# Substitutions in a minibinder against a STAS domain

The starting design is a helical minibinder of 81 residues that sits against two stretches of its target, a STAS domain-containing protein.

Starting design: MSESARRLIRLILRHLTRNHEAIPEKEEKLARMSPEDLRQFYSIWLEYFEEEARFVRARTGGGSEEERDILEIVRELEKLV

Target: MSSGAPAGHPHVDTSQPLVMSLPAGPTREEVARLCAELAAAPPGEVRCRIDPHADGLAAVDALARLALAARRRGHRLTFHGAGPGLTALLRLTGLDEVL

The two are predicted to dock like this:
Amino acid sequence: MSSGAPAGHPHVDTSQPLVMSLPAGPTREEVARLCAELAAAPPGEVRCRIDPHADGLAAVDALARLALAARRRGHRLTFHGAGPGLTALLRLTGLDEVL
Amino acid sequence: MSESARRLIRLILRHLTRNHEAIPEKEEKLARMSPEDLRQFYSIWLEYFEEEARFVRARTGGGSEEERDILEIVRELEKLV
């Protein structure tokens, strides 16, 4: 239980999750670098902090690409901090329940 | 927006969201989007469902109804991007 497991007991191996950040207005190159980081890291828990100003279709696309890259590698990826505009777009497309 | 595109959007939303009562409102909002924005949504959905088809195939060994439904969505999205 070393990768991705939450800390809980004295004799259980735990590791801290990989933390990454999605900037406002993410470029295609920035997203590709984050995806490459996911592909290179051993499978585990990943937390992605979303810039509160990240919005629009570029942000939706970025989240989808990150989620797919994480799934291919076996990570458990969670997103944190989506603003109301991005949240509304995710709900509109139906992706809010699957990313 | 064509009738076939509306039907595809309903099918996609039925796959993605548990609250099917919300689908008519979402479909109406999506139908008002610009063709350029819609094409971006189609591209995002296409990549998602292509991967979903691979995961379903791996889980079921292939040939499932779920896989067939997803592949139909993929095929229709490919026409729109």
């Amino acid at each position: 239980m070393s990768s991705g497991a939450p800390a809980g007991h004295p004799h259980v191996d735990t590791s801290q999750p990989l933390v990454m950040s999605l900037p406002a207005g993410p470029t295609r190159e920035e997203v590709a670098r984050l995806c490459a980081e996911l592909a290179a890291a051993p499978p585990g828990e990943v937390r992605c902090r979303i810039d509160p100003h990240a919005d629009g279709l570029a942000a939706v696309d970025a989240l989808a690409r990150l989620a797919l890259a994480a799934r291919r590698r076996g990570h458990r990826l969670t997103f944190h901090g989506a603003g109301p505009g991005l949240t509304a777009l995710l709900r509109l497309t139906g992706l809010d329940e699957v990313l | 927006m064509s009738e076939s595109a509306r039907r595809l959007i309903r099918l996609i939303l039925r796959h993605l969201t548990r609250n099917h009562e919300a689908i008519p409102e979402k479909e109406e909002k999506l139908a008002r989007m610009s063709p350029e924005d819609l094409r971006q949504f189609y591209s995002i959905w296409l990549e998602y469902f292509e991967e979903e088809a691979r995961f379903v195939r791996a889980r079921t060994g292939g040939g499932s109804e779920e896989e067939r439904d997803i592949l139909e969505i993929v095929r229709e999205l490919e026409k729109l991007v």

The binder's third helix runs along the target from Leu57 to Arg72 and also reaches target Thr93, Leu95 and Val98. Its first two helices and their connecting loop meet the target between Arg91 and Val98. Binder residues discussed here are numbered 55 or lower, target residues 57 or higher.

All structures and binding outcomes come from computation, not measurement. Each trial is compared with the baseline, the best design so far, and only improvements carry forward.

## Arg18Pro and Tyr48Met

Do Arg18Pro and Tyr48Met do anything to binding at all? Not really: the pair is predicted to be neutral, and the baseline stays. Pro18 still touches target Glu97 but loses the backbone hydrogen bond to it. In helix 3, Met48 keeps tyrosine's contacts with target Leu95 and Val98 and adds Ala64, possibly offsetting that loss.

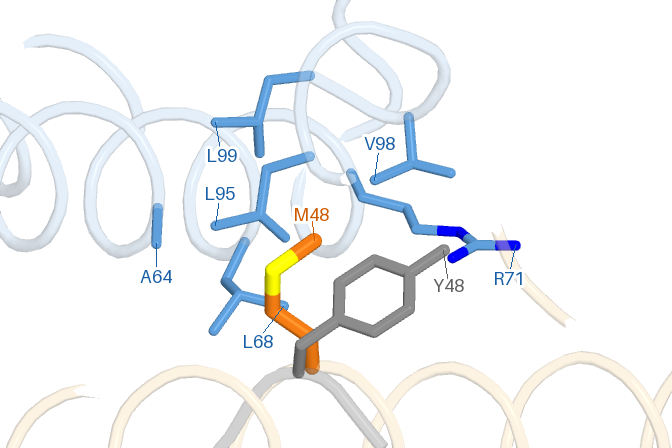
Tyr48Met near target Ala64, Leu95 and Val98, with the old side chain gray, the new one orange and target residues blue. Each close-up shows one of several predicted models, with close polar atoms joined by dashes; only those that persist from model to model count as bonds in the text.

## Asp37Leu and Ile44Met

Is binding lost with Asp37Leu and Ile44Met? Yes, predicted binding declines sharply. In helix 3, Leu37 only grazes target Leu57, where aspartate rests against it, while Met44 still meets Val60 and Asp61. Binder Leu16 and Tyr48 both lose target Val98, suggesting a wider shift in fit.

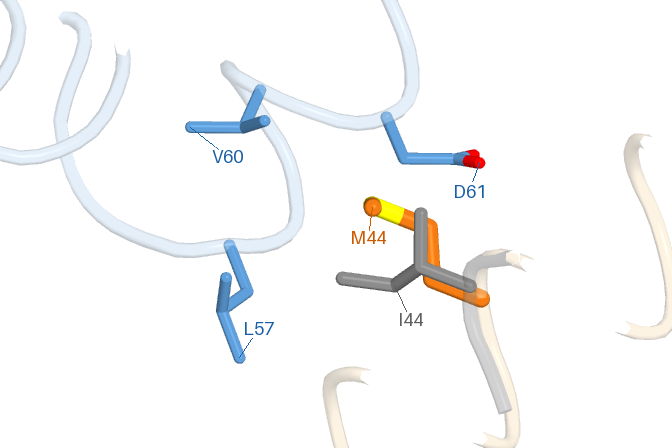
Ile44Met near target Leu57, Val60 and Asp61, with the old binder overlaid on the new pose.

## Trp45Asn

What's the binding verdict on Trp45Asn? Unfavorable: much weaker predicted binding. Trp45 lies against target Thr93 and hydrogen-bonds to its backbone. With asparagine, no reliable bound arrangement emerges, probably because the small amide lacks the ring's reach and nonpolar surface.

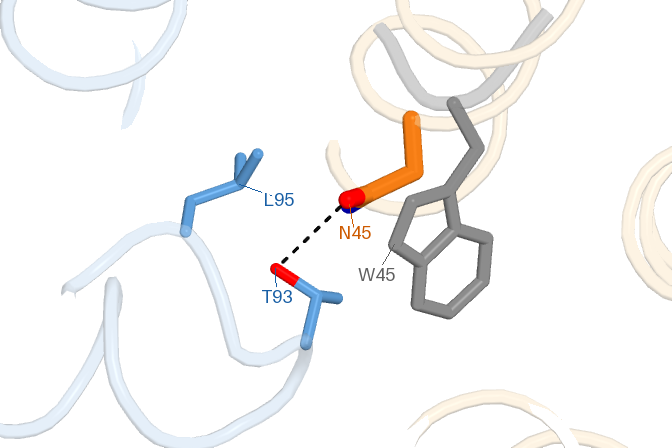
Trp45Asn beside target Thr93 and Leu95.

## Glu47Trp

Does Glu47Trp make this a better or a worse binder? A worse one, by prediction. Glu47 forms a salt bridge with target Arg65 but sits near the similarly negative Asp61. Tryptophan gives up the bridge and gains no new partner, so its bulky ring may fit too poorly to compensate.

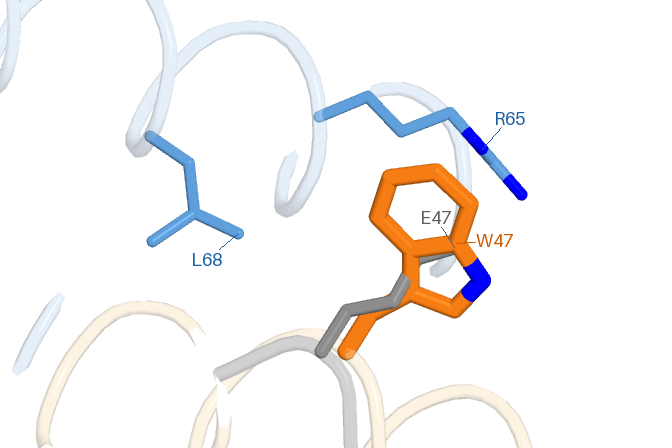
Glu47Trp beside target Arg65 and Leu68.

## Phe55Glu

Does Phe55Glu affect binding at all? Yes, it strengthens predicted binding and joins the baseline. Phe55, late in helix 3, leans on target Arg71, whereas glutamate forms a salt bridge with it. Charge pairing plausibly explains the gain, although binder Leu13 also picks up target Thr93 and binder Tyr48 loses Leu95.

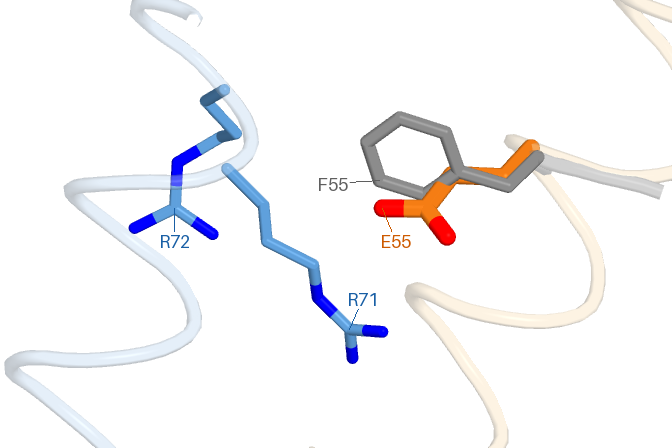
Phe55Glu beside target Arg71 and Arg72.

## Asn19Asp and Lys26Val

Do Asn19Asp and Lys26Val cost any binding? Yes, modelled binding falls steeply, and the binder's placement becomes uncertain. Lys26, in helix 2, hydrogen-bonds to the backbone of target Arg91 and touches Leu92; valine's side chain has no hydrogen-bond donor. Loop residue Asn19 skims target Glu97, which might repel aspartate. Either substitution could be responsible.

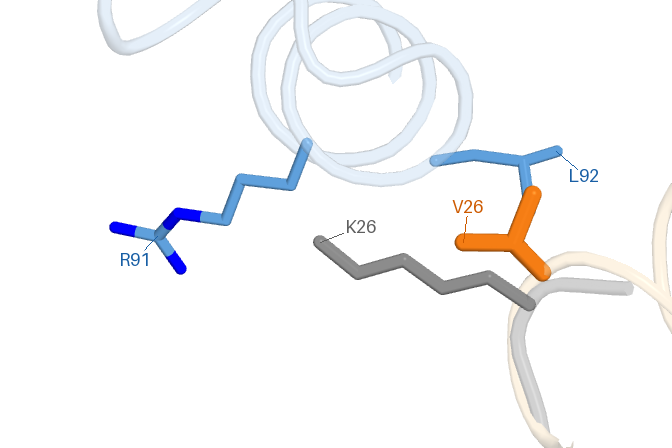
Lys26Val near target Arg91 and Leu92, overlaid on the earlier design's pose.

## Lys26Phe

What's the verdict on Lys26Phe? Unfavorable: binding is predicted to be far weaker, with no dependable pose. Phenylalanine could in principle cover target Leu92, so the result suggests that lysine's flexibility, charge or bond to the Arg91 backbone matters more than nonpolar bulk.

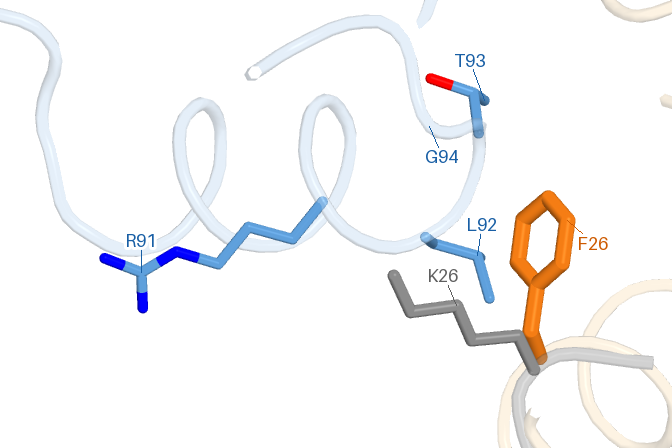
Lys26Phe near target Arg91 through Gly94, overlaid on the earlier design's pose.

## Glu47Gln and Tyr48Asn

Is the binder better or worse with Glu47Gln and Tyr48Asn? Much worse in the prediction, which cannot place it reliably. Glutamine removes the charge that pairs with target Arg65, and asparagine removes the ring that meets Val98. A small polar group probably suits that nonpolar patch poorly, but the two effects are not separated.

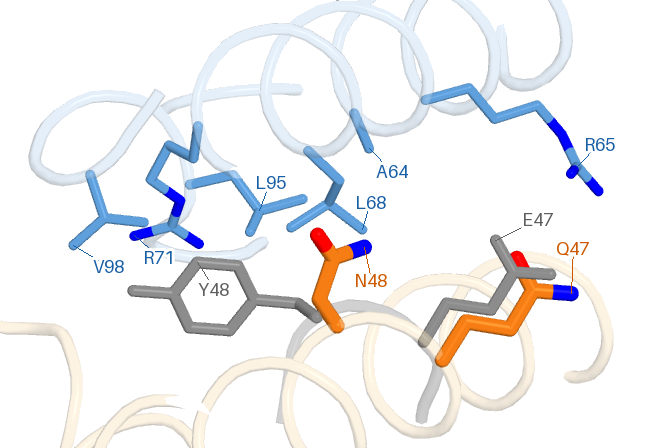
Glu47Gln and Tyr48Asn near target Arg65, Leu68 and Val98, overlaid on the earlier design's pose.

## Lys26Trp and Ile44Arg

Do Lys26Trp and Ile44Arg change binding at all? Yes, they greatly weaken computed binding and leave the pose in doubt. Tryptophan replaces the lysine bonded to target Arg91, while arginine puts a long, charged chain where Ile44 fits against Val60 and Asp61. Either could disrupt the fit.

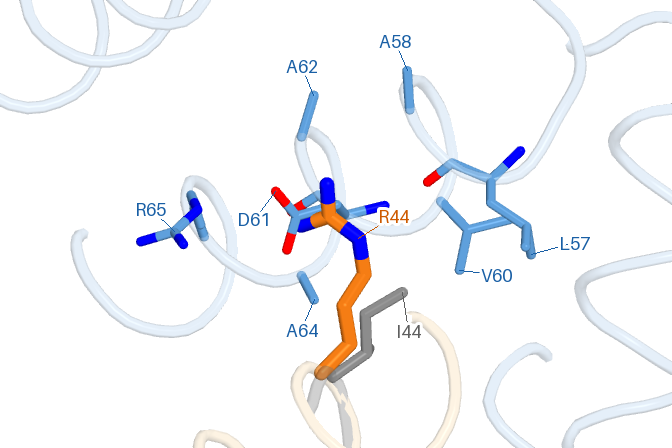
Ile44Arg near target Val60, Asp61 and Ala64, overlaid on the earlier design's pose.

## Leu16Phe and Glu55Tyr

Is binding lost with Leu16Phe and Glu55Tyr? Yes, a large decline is predicted. In helix 1, Phe16 keeps target Gly94 and Val98 and adds Leu95. Tyr55 lies against target Arg71 and Arg72 but forfeits the salt bridge. That loss, crowding at position 16, or both may outweigh the added contact.

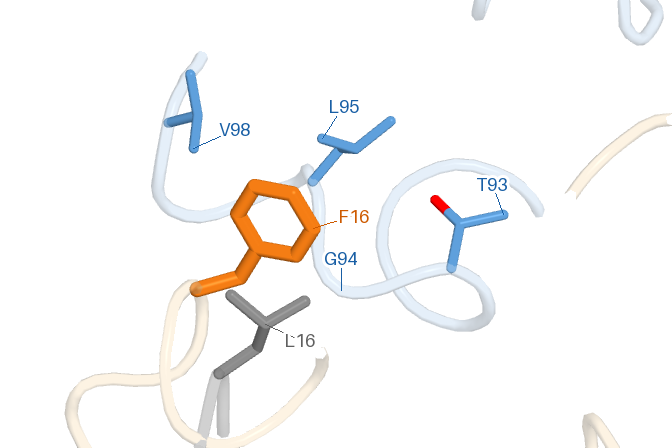
Leu16Phe beside target Gly94, Leu95 and Val98.

## Ile44Leu

How does binding fare with Ile44Leu? Unfavorably: it is predicted to weaken. Leucine retains target Val60 and Asp61 and reaches Leu95, but other contacts rearrange, with binder Asp37 losing target Leu57 and binder Leu13 losing Thr93. Isoleucine's branching may seat helix 3 better.

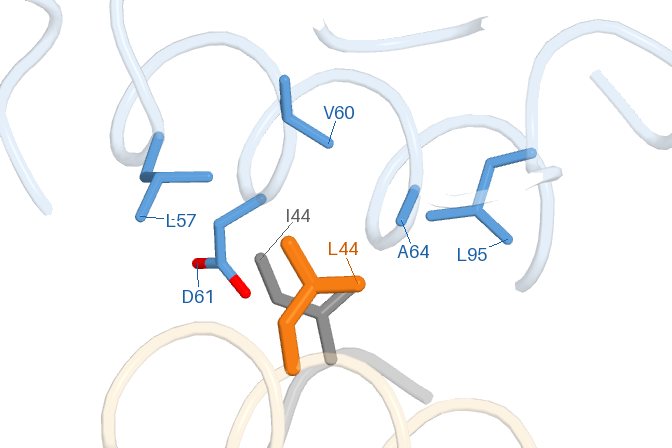
Ile44Leu beside target Val60, Asp61 and Leu95.

## Leu16Ile

Would you expect a better or a worse binder from Leu16Ile? The prediction is a far worse one. Ile16 keeps target Gly94 but loses Val98, and binder Arg18 loses its backbone hydrogen bond to Glu97. Leucine's particular shape seems to help position the neighboring loop.

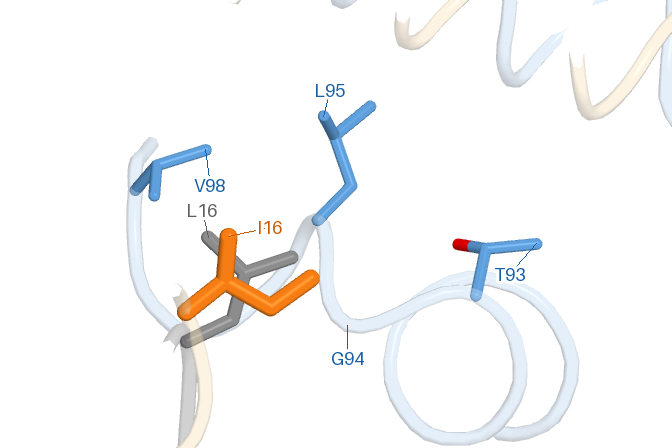
Leu16Ile beside target Gly94 and Val98.

## Leu16His and Thr17Tyr

Do Leu16His and Thr17Tyr make any difference to binding? Yes, they weaken it greatly in the model. His16 keeps target Val98 but loses Gly94. Tyr17 rests on target Gly94 and Glu97, which threonine only brushes in this baseline, and hydrogen-bonds to Asp96 and the Arg91 backbone. However, binder Arg18 loses its backbone hydrogen bond and salt bridge to Glu97, so the new bonds may displace more useful ones.

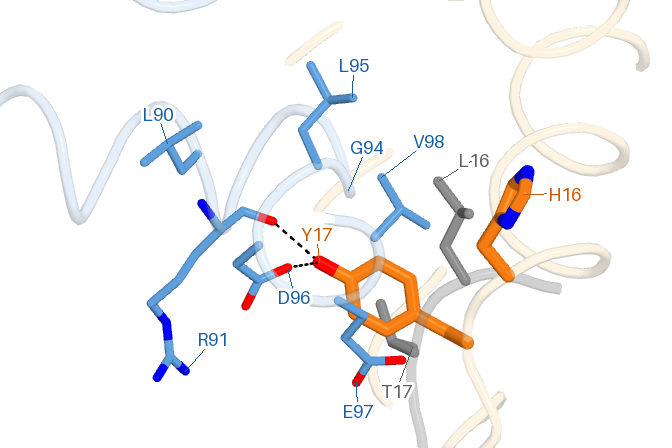
Leu16His and Thr17Tyr near target Arg91, Gly94, Asp96, Glu97 and Val98.

## Asp37Leu

Is binding lost with Asp37Leu alone? Yes, predicted binding declines. Both side chains contact target Leu57, and binder Ile44 and Tyr48 even gain nonpolar partners. The contacts do not explain this result.

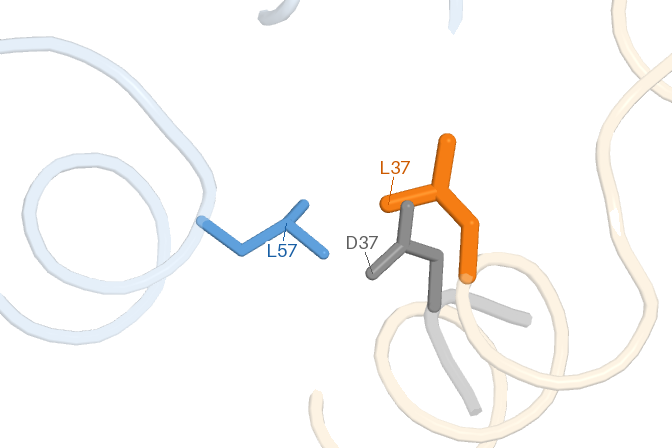
Asp37Leu beside target Leu57.

## Phe41Ile and Glu47Leu

What's the binding verdict on Phe41Ile with Glu47Leu? Favorable: predicted binding is stronger, and both join the baseline. Ile41 preserves the contacts with target Leu57 and Thr93. Leu47 trades the Arg65 salt bridge for packing against Arg65 and Leu68, and removes a negative charge near Asp61. That trade may help, though neither substitution is tested alone.

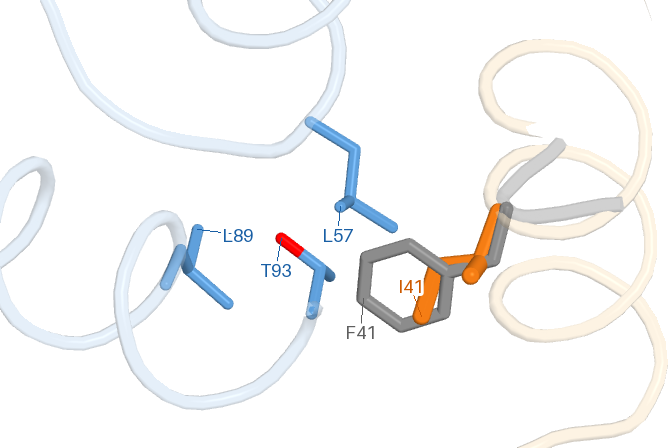
Phe41Ile beside target Leu57, Leu89 and Thr93.

## Leu30Lys and Glu51Tyr

Do Leu30Lys and Glu51Tyr yield a better or a worse binder? A much worse one, as modelled. Leu30, in helix 2, covers target Leu92, whereas lysine finds no consistent partner. Tyr51 keeps target Leu68 and Arg72 and adds Arg71, but loses the Arg72 salt bridge. The binder loop's hydrogen bonds to Glu97 also disappear, so several losses may contribute.

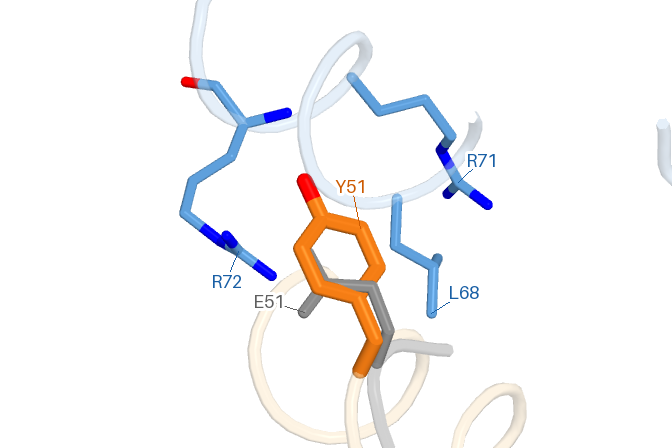
Glu51Tyr beside target Leu68, Arg71 and Arg72.

## Arg18Asn and Lys29Glu

Do Arg18Asn and Lys29Glu do anything to binding? Not really: the computed effect is neutral, and neither is kept. Asn18 retains the backbone hydrogen bond to target Glu97, and Glu29 still touches Leu92 despite the reversed charge. Neither contact appears to need a positive side chain.

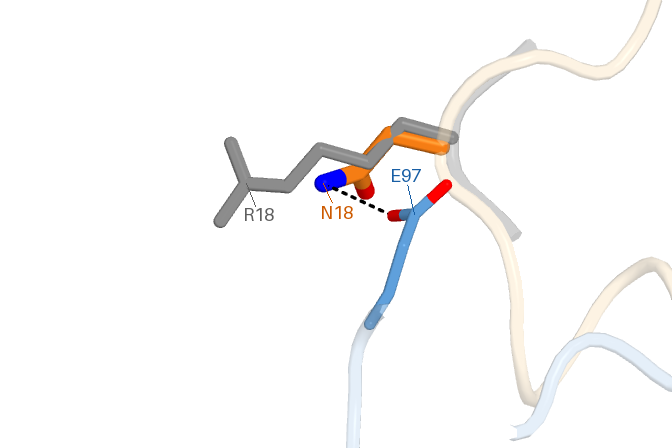
Arg18Asn beside target Glu97.

## Lys29Arg and Leu47Phe

Is binding lost with Lys29Arg and Leu47Phe? No, it is predicted to be preserved, and the baseline stands. Arg29 keeps target Leu92, and Phe47 keeps Arg65 and Leu68. Binder Tyr48 gains target Leu68 while binder Glu52 loses its salt bridge to Arg71, changes that may roughly cancel.

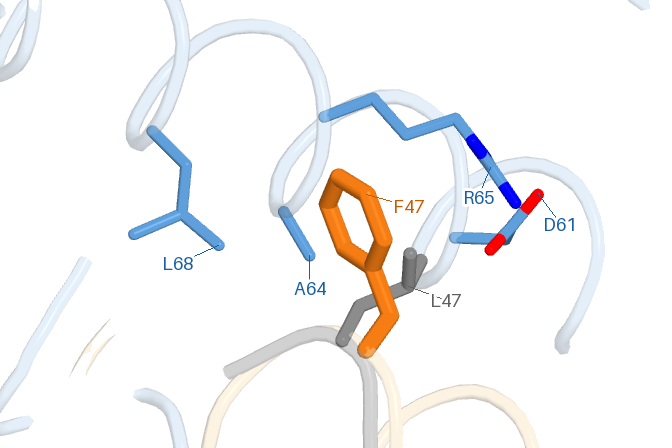
Leu47Phe beside target Asp61, Arg65 and Leu68.

## What this target wants from a binder

The best design carries Phe41Ile, Glu47Leu and Phe55Glu. Its interface is confidently modelled, and its predicted binding is far better than the starting design's.

Final design: MSESARRLIRLILRHLTRNHEAIPEKEEKLARMSPEDLRQIYSIWLLYFEEEAREVRARTGGGSEEERDILEIVRELEKLV

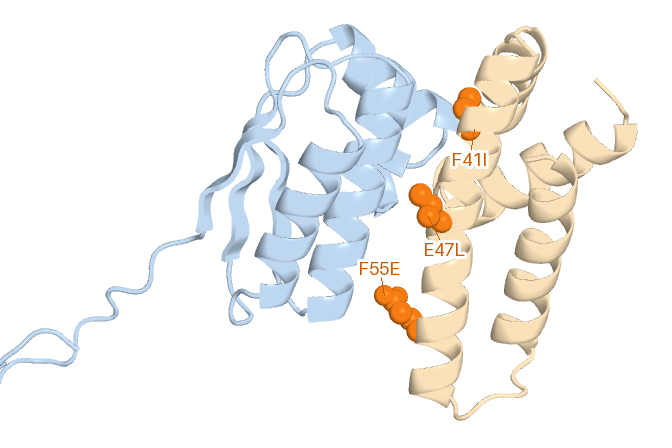
The final complex, with the target pale blue, the binder pale orange, and binder Ile41, Leu47 and Glu55 as orange spheres.

The predictions favor a largely nonpolar face on helix 3: Ile41 against target Leu57 and Thr93, Ile44 against Val60 and Asp61, Trp45 bonded to the Thr93 backbone, and Tyr48 against Val98. Leucine or phenylalanine suits position 47, beside target Arg65 and Leu68. Farther along, they favor glutamates at 51, 52 and 55, facing target Arg71 and Arg72.

Elsewhere, they favor binder Leu16 against target Gly94 and Val98, Lys26 bonded to the Arg91 backbone, Leu30 against Leu92, and a loop that hydrogen-bonds to Glu97. Binder positions 18 and 29 appear tolerant, though they are varied only in pairs of substitutions.

The predictions argue against replacing Lys26, shrinking Trp45, or placing tryptophan at 47 or leucine at 37. Shape matters alongside chemistry: even exchanging leucine and isoleucine at 16 or 44 is expected to weaken binding.